# Engineering a nanobody against a Robiginitalea GTPase

A tryptophan on a helix marks a mixed patch of hydrophobic and charged side chains on our target, a GTPase from Robiginitalea. The binder is a nanobody of 112 residues.

Target sequence, possibly a single domain of the protein: MNTEFLEEDGTLVFVYNADTGWRQAFWDTLHKYMRPDTYGCNLCKLTHGPIGPRESWRAFLQAVDRPVHFLHRDEYRQLQAEKDLEAVALPAVLQVRSGHLRILLSARELNAVKRLEVLVDVLRERLA

Starting nanobody: EVQLVESGGGLVQAGGSLRLSCVASGITISGDIMAWYRQPPGNERDWVATIDDDGTEYADSVKGRFTVSRDNAKNTLYLQMNSLEPEDTATYYCWDFDDNIWGQGTLVTVSS

Folding the sequences together gives this model.
């Protein structure tokens, strides 16, 4: 996998607790079972609708003044094996600092957020 | 207190039209993912349509006949139903995905 993003200090790395292709599976499941809590990726749920990333999420990402990289759970497991990285509970928001990945928002913090606007506010505070 | 209240249901002949409303109180629906579901008599609840800030999606059975929309100033979700068929007979529910709140439903009966 391409790991050049690890060389750019300050890069934000969003790691979903969902494998590649999750969006179709999530929305299909939701339509059938009508249960938002049946899918285990809170970061996905907060930031995406059935069509794609929510508008306010896109606006935040466009305004952030550093590179942003996205990884799915399967991609993170591959990166972790290739680079011998420490285990990190997912979902997570990480930041590249001096060639290492530091937790900016933990799974516990992310899973406690119920609304996208709160997530955006927390991210802005942590990046200030 | 948070609630969604549907209205606009009733008896209509096949080929007719109805507009359903879902008025929200205690929450603001602007920016939320909202949906309509329906439950035909004796059947499970089926997805009808979804709306967010980026657009709308529809079940195949209603595409071209139904239109979901919202008026953020009135905190109200709408479902315009045209070319109604007897198979559209159901109780229609609105749903706020973000807050996981359901309305109580409004009955639509389409006669042949």
């Amino acid at each position: 996998m391409n790991t050049e993003f690890l060389e750019e200090d300050g890069t934000l790395v969003f790691v979903y607790n969902a494998d590649t292709g999750w969006r179709q599976a999530f929305w299909d499941t939701l339509h059938k079972y009508m249960r938002p809590d049946t899918y285990g990726c809170n970061l996905c749920k907060l930031t995406h609708g059935p069509i794609g990333p929510r508008e306010s999420w896109r606006a935040f990402l466009q305004a952030v003044d550093r590179p942003v990289h996205f990884l799915h759970r399967d991609e993170y497991r591959q990166l972790q094996a290739e680079k011998d990285l420490e285990a990190v509970a997912l979902p997570a928001v990480l930041q590249v600092r001096s060639g290492h990945l530091r937790i900016l928002l933990s799974a516990r913090e992310l899973n406690a957020v119920k609304r996208l606007e709160v997530l955006v506010d927390v991210l802005r505070e942590r990046l200030a | 207190e948070v609630q969604l209240v549907e209205s606009g249901g009733g008896l209509v002949q096949a080929g007719g039209s109805l507009r359903l409303s879902c008025v929200a109180s205690g929450i603001t629906i602007s920016g939320d993912i909202m949906a309509w579901y329906r439950q035909p008599p004796g059947n499970e609840r089926d997805w009808v349509a979804t709306i967010d800030d980026d657009g709308t999606e529809y079940a195949d059975s209603v595409k071209g006949r139904f239109t979901v929309s919202r008026d953020n100033a009135k905190n109200t979700l709408y479902l315009q139903m045209n070319s109604l068929e007897p198979e559209d007979t159901a109780t229609y529910y609105c749903w706020d995905f973000d807050d996981n709140i359901w309305g109580q439903g409004t009955l639509v009966t389409v006669s042949s």

Structures and outcomes alike are computed rather than measured, each effect coming from a comparison of predicted interfaces. Every round mutates the best design so far, called the parent. Numbering is sequential along each chain and follows no antibody scheme.

At the start, binder I33 in CDR1 and F97 in CDR3 both lie against that tryptophan, target W27, while framework residues cover target H31 and M34. Binder aspartates form salt bridges with target arginines: D32 and D99 with R115, D54 with R58, and D98 with R54.

## Round 1: D53N+D54V+D99S

The binder receives D53N+D54V+D99S, and predicted binding declines. Neutralizing position 53 in CDR2 removes a like charge near target E55, but the other mutations remove the acids paired with target R58 and R115. Those losses may outweigh any relief, although the variant has no reliable pose to confirm it.

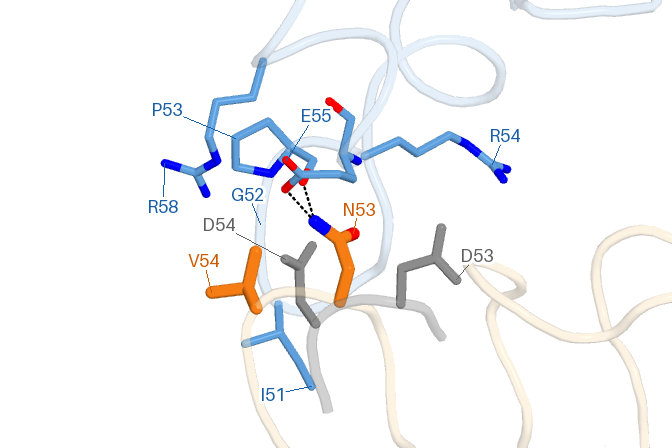
Binder D54V and D53N near target E55 and R58, with old side chains gray, new ones orange and target residues blue. Each close-up shows one of several predicted models, with close polar atoms joined by dashes; the text follows the consensus of the predictions, so the two can differ.

## Round 2: I33T

The binder with I33T is a weaker predicted hit than the parent. Isoleucine rests against target W27, P50 and R54. Threonine is smaller and polar, so it probably fills this space less well, though its own contacts are uncertain.

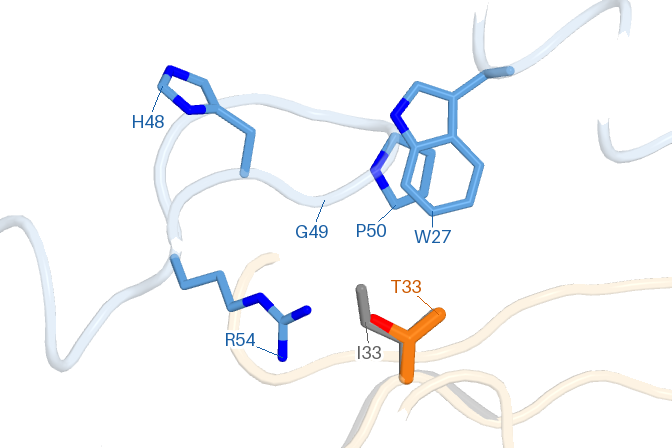
Binder I33T, laid onto the parent's pose, beside target W27, P50 and R54.

## Round 3: D53E+D54L+D98N

Carrying D53E+D54L+D98N, the binder is impaired in modelled binding. Glutamate keeps the negative charge near target E55, while leucine and asparagine cannot replace the salt bridges to target R58 and R54. No dependable pose emerges, and the cost cannot be assigned to any one mutation.

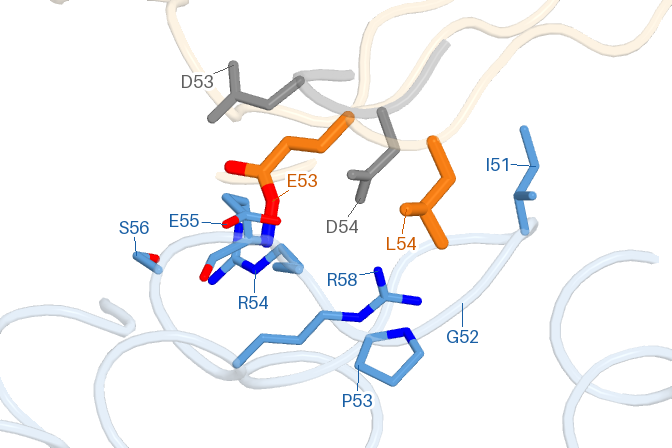
Binder D54L and D53E near target R54, E55 and R58.

## Round 4: T50R

As a variant of the parent, T50R is predicted to be a weaker binder. This CDR2 threonine only grazes target H31 and P50. A long, charged arginine may be hard to accommodate there, but its placement is unresolved.

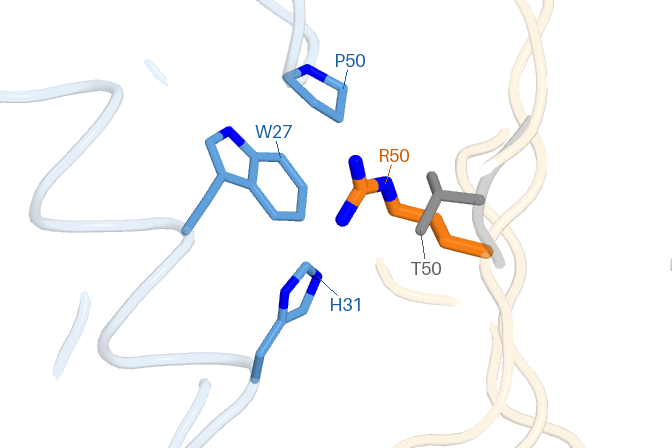
Binder T50R with target W27, H31 and P50.

## Round 5: D32Q+F97L+D98Q

The computed effect of D32Q+F97L+D98Q is unfavorable for binding. The glutamines remove charges that pair with target R115 and R54, and leucine replaces a ring nestled among target F26, W27, L30, P36 and K45. Any of these losses could explain why the variant finds no convincing pose.

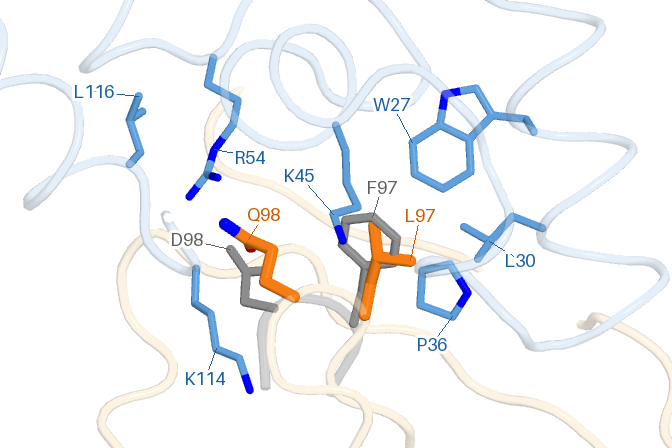
Binder F97L and D98Q among target W27, L30, K45 and R54.

## Round 6: F97Y+D99E+N100D

For the F97Y+D99E+N100D variant, predicted affinity rises. Tyrosine retains the packing on target W27, L30, P36 and K45, gives up F26, and adds a hydrogen bond to the K45 backbone. Binder E99 preserves the bridge to target R115, and the backbone of binder G31 gains a hydrogen bond to target R54.

Binder position 100, previously just brushing target P36, now puts a like charge near target D37. The new hydrogen bonds plausibly outweigh this, but the round does not separate the mutations. All three pass into the new parent.

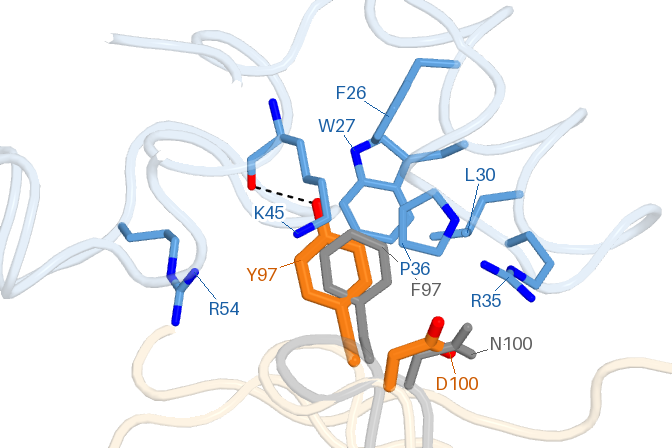
Binder F97Y and N100D near target W27, L30, P36 and K45.

## Round 7: D98Q

The mutation D98Q is made, and predicted binding declines sharply. Glutamine can form hydrogen bonds but lacks the charge that pairs aspartate with target R54, and the pose becomes uncertain. Made alone, this mutation suggests that the salt bridge is an anchor.

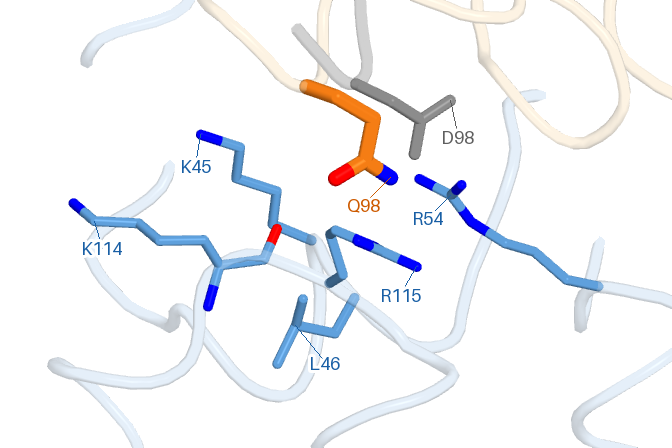
Binder D98Q near target K45, R54 and R115.

## Round 8: Y97D

With Y97D, the binder is a far weaker hit in the prediction. Tyrosine spans target W27, L30 and P36 and reaches the K45 backbone. Aspartate is probably too short and too costly to bury here, and no reliable complex results.

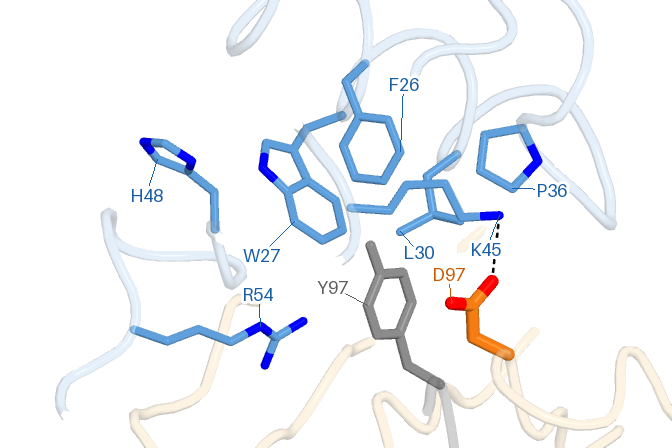
Binder Y97D among target W27, L30, P36 and K45.

## Round 9: D32H+D54P+Y97K

Carrying D32H+D54P+Y97K, the binder is expected to be severely impaired in binding. It gives up the acids facing target R115 and R58 along with the aromatic ring at position 97, and proline may also distort CDR2. With no trustworthy pose, these causes remain entangled.

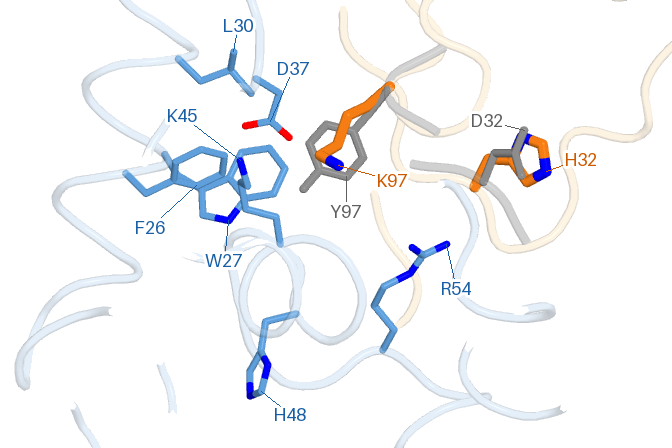
Binder Y97K and D32H near target W27, L30, K45 and R54.

## Round 10: D53T

The D53T variant is modelled as a stronger binder than the parent. Aspartate sits close to the equally negative target E55, whereas neutral threonine makes only light contact with it. Relief of repulsion is the likely benefit, and T53 is carried forward.

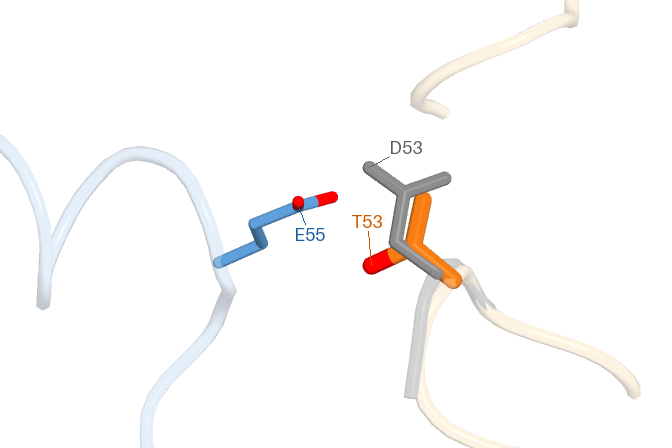
Binder D53T beside target E55.

## Round 11: D32E+T53M+Y97L

The predicted effect of D32E+T53M+Y97L is strongly unfavorable. Glutamate keeps the charge facing target R115 but lengthens its reach, methionine adds bulk beside target E55, and leucine cannot supply tyrosine's hydrogen bond to target K45. The variant cannot be placed with confidence, and no single cause is isolated.

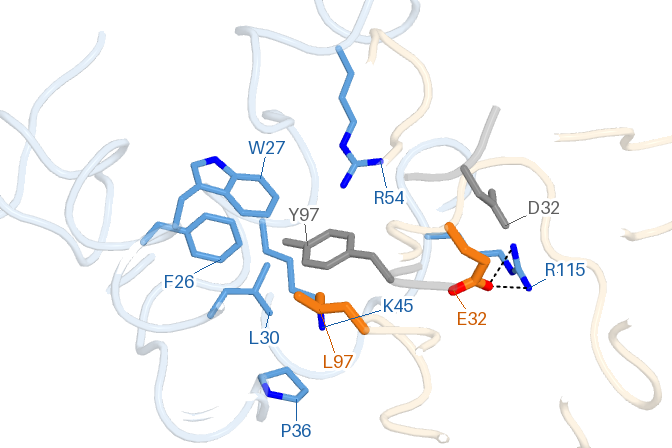
Binder Y97L and D32E with target W27, K45 and R115.

## Round 12: E57W

For E57W, computed affinity falls steeply. The parent's glutamate, in CDR2, lies against target P50. Tryptophan often stacks well on proline, but here it may simply be too large; the pose is too uncertain to tell.

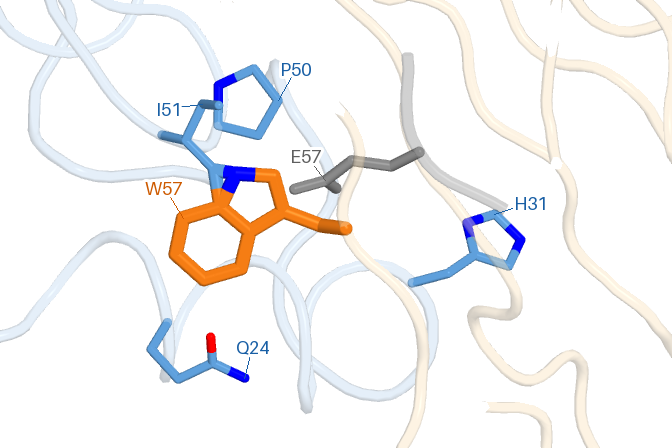
Binder E57W near target H31, P50 and I51.

## Round 13: Y97F

The reversion Y97F is made, and the outcome is a large decline in predicted binding. Only the hydroxyl is removed, which points to the hydrogen bond with the target K45 backbone as important. Phenylalanine supports a pose in the starting design but no reliable one here, so its effect seems to depend on the surrounding sequence.

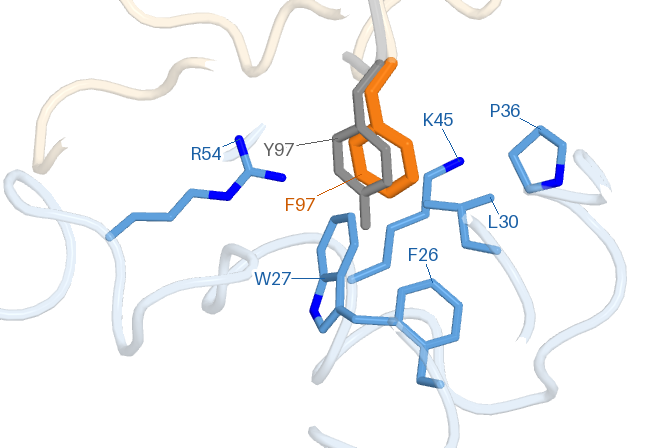
Binder Y97F among target F26, W27, L30 and K45.

## Round 14: D98M

The binder with D98M is a much weaker predicted hit than the parent. Methionine offers hydrophobic surface but no charge for target R54, and the complex is again poorly defined. Polar and nonpolar replacements have now both fared badly, which argues that the charge matters.

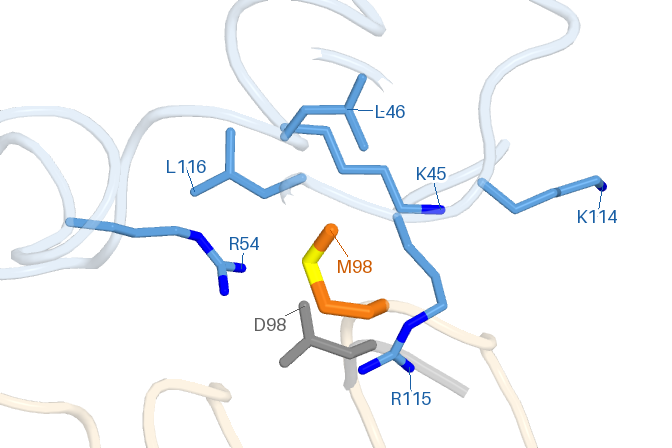
Binder D98M near target R54, K114 and R115.

## Round 15: E57V

Carrying E57V, the binder is greatly improved in modelled binding. Valine touches target P50 as glutamate did, and binder T50 gains a hydrogen bond to target H31. A compact nonpolar group probably suits the proline ring better than either a carboxylate or a bulky indole, and may let CDR2 settle. This variant becomes the parent.

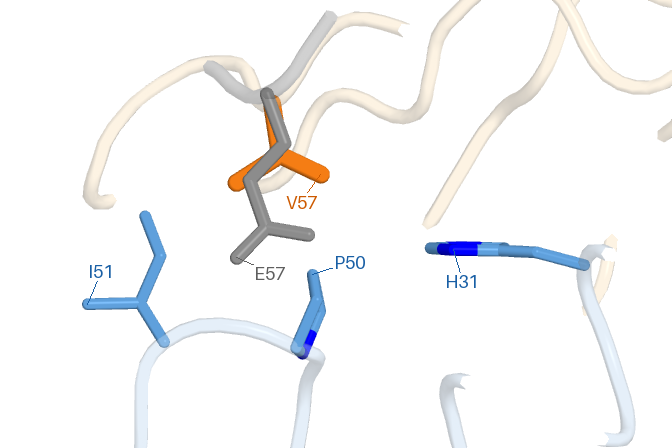
Binder E57V with target H31, P50 and I51.

## Round 16: D52Q

As a variant of the parent, D52Q is predicted to bind about equally well. Aspartate skims target G49, P50 and I51, whereas glutamine presses against G49 and I51 and hydrogen-bonds to the target backbone at I51, G52 and P53. Elsewhere, binder Y37 gains contact with target H31, but binder T53 loses a hydrogen bond that it now makes to target E55 in the parent. Gains and losses may cancel, and the parent is retained.

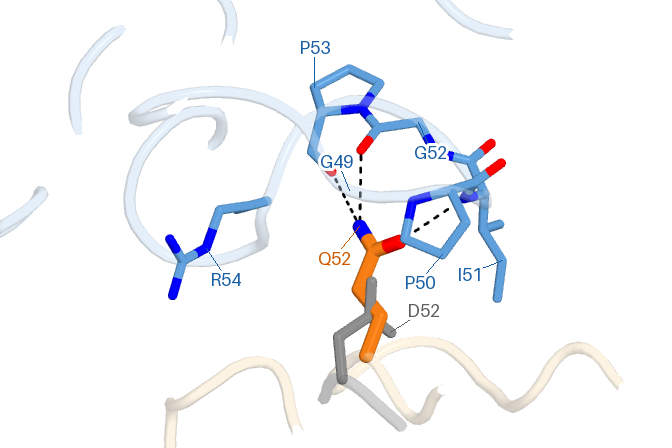
Binder D52Q along target G49, I51, G52 and P53.

## Round 17: I33L

The computed effect of I33L is unfavorable for binding. In this parent, isoleucine contacts target W27 and R54; leucine keeps W27 but exchanges R54 for P50. The two side chains are the same size, so branching and shape probably account for the difference. I33 stays.

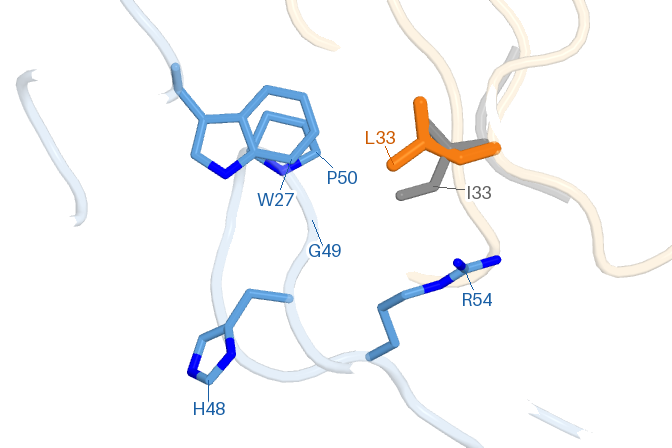
Binder I33L beside target W27, P50 and R54.

## The resulting design

The best design is the round 15 variant, D53T+E57V+F97Y+D99E+N100D relative to the start. Its predicted binding is far better than the starting nanobody's, and its interface is modelled with confidence.

Final sequence: EVQLVESGGGLVQAGGSLRLSCVASGITISGDIMAWYRQPPGNERDWVATIDTDGTVYADSVKGRFTVSRDNAKNTLYLQMNSLEPEDTATYYCWDYDEDIWGQGTLVTVSS

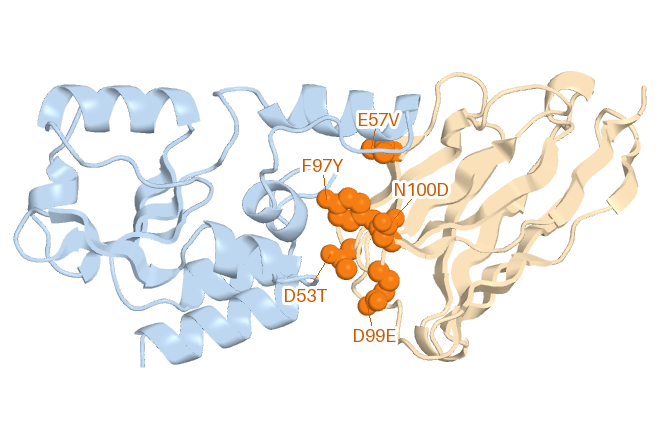
The whole final complex, with the target pale blue, the binder pale orange and side chains that differ from the start as orange spheres.

## What this target wants from a binder

The predictions favor a CDR3 with tyrosine at 97, covering target W27 and L30 while bonding to the K45 backbone, and aspartate at 98, paired with target R54. At binder position 33, isoleucine is preferred to threonine or leucine. In CDR2, they favor compact, uncharged side chains: valine at 57 against target P50, threonine at 50 beside target H31, and threonine at 53 beside target E55.

The favored design also keeps acids at 32 and 99 for target R115 and at 54 for target R58, although none is tested alone. Binder W95 and framework residues Y37, R45, W47 and W102 cover target L30, H31 and M34 but are never varied.

The changes to avoid, by these predictions, are neutralizing binder position 98, removing the ring or hydroxyl at 97, placing an acid beside target E55, and putting large side chains at binder positions 50 or 57.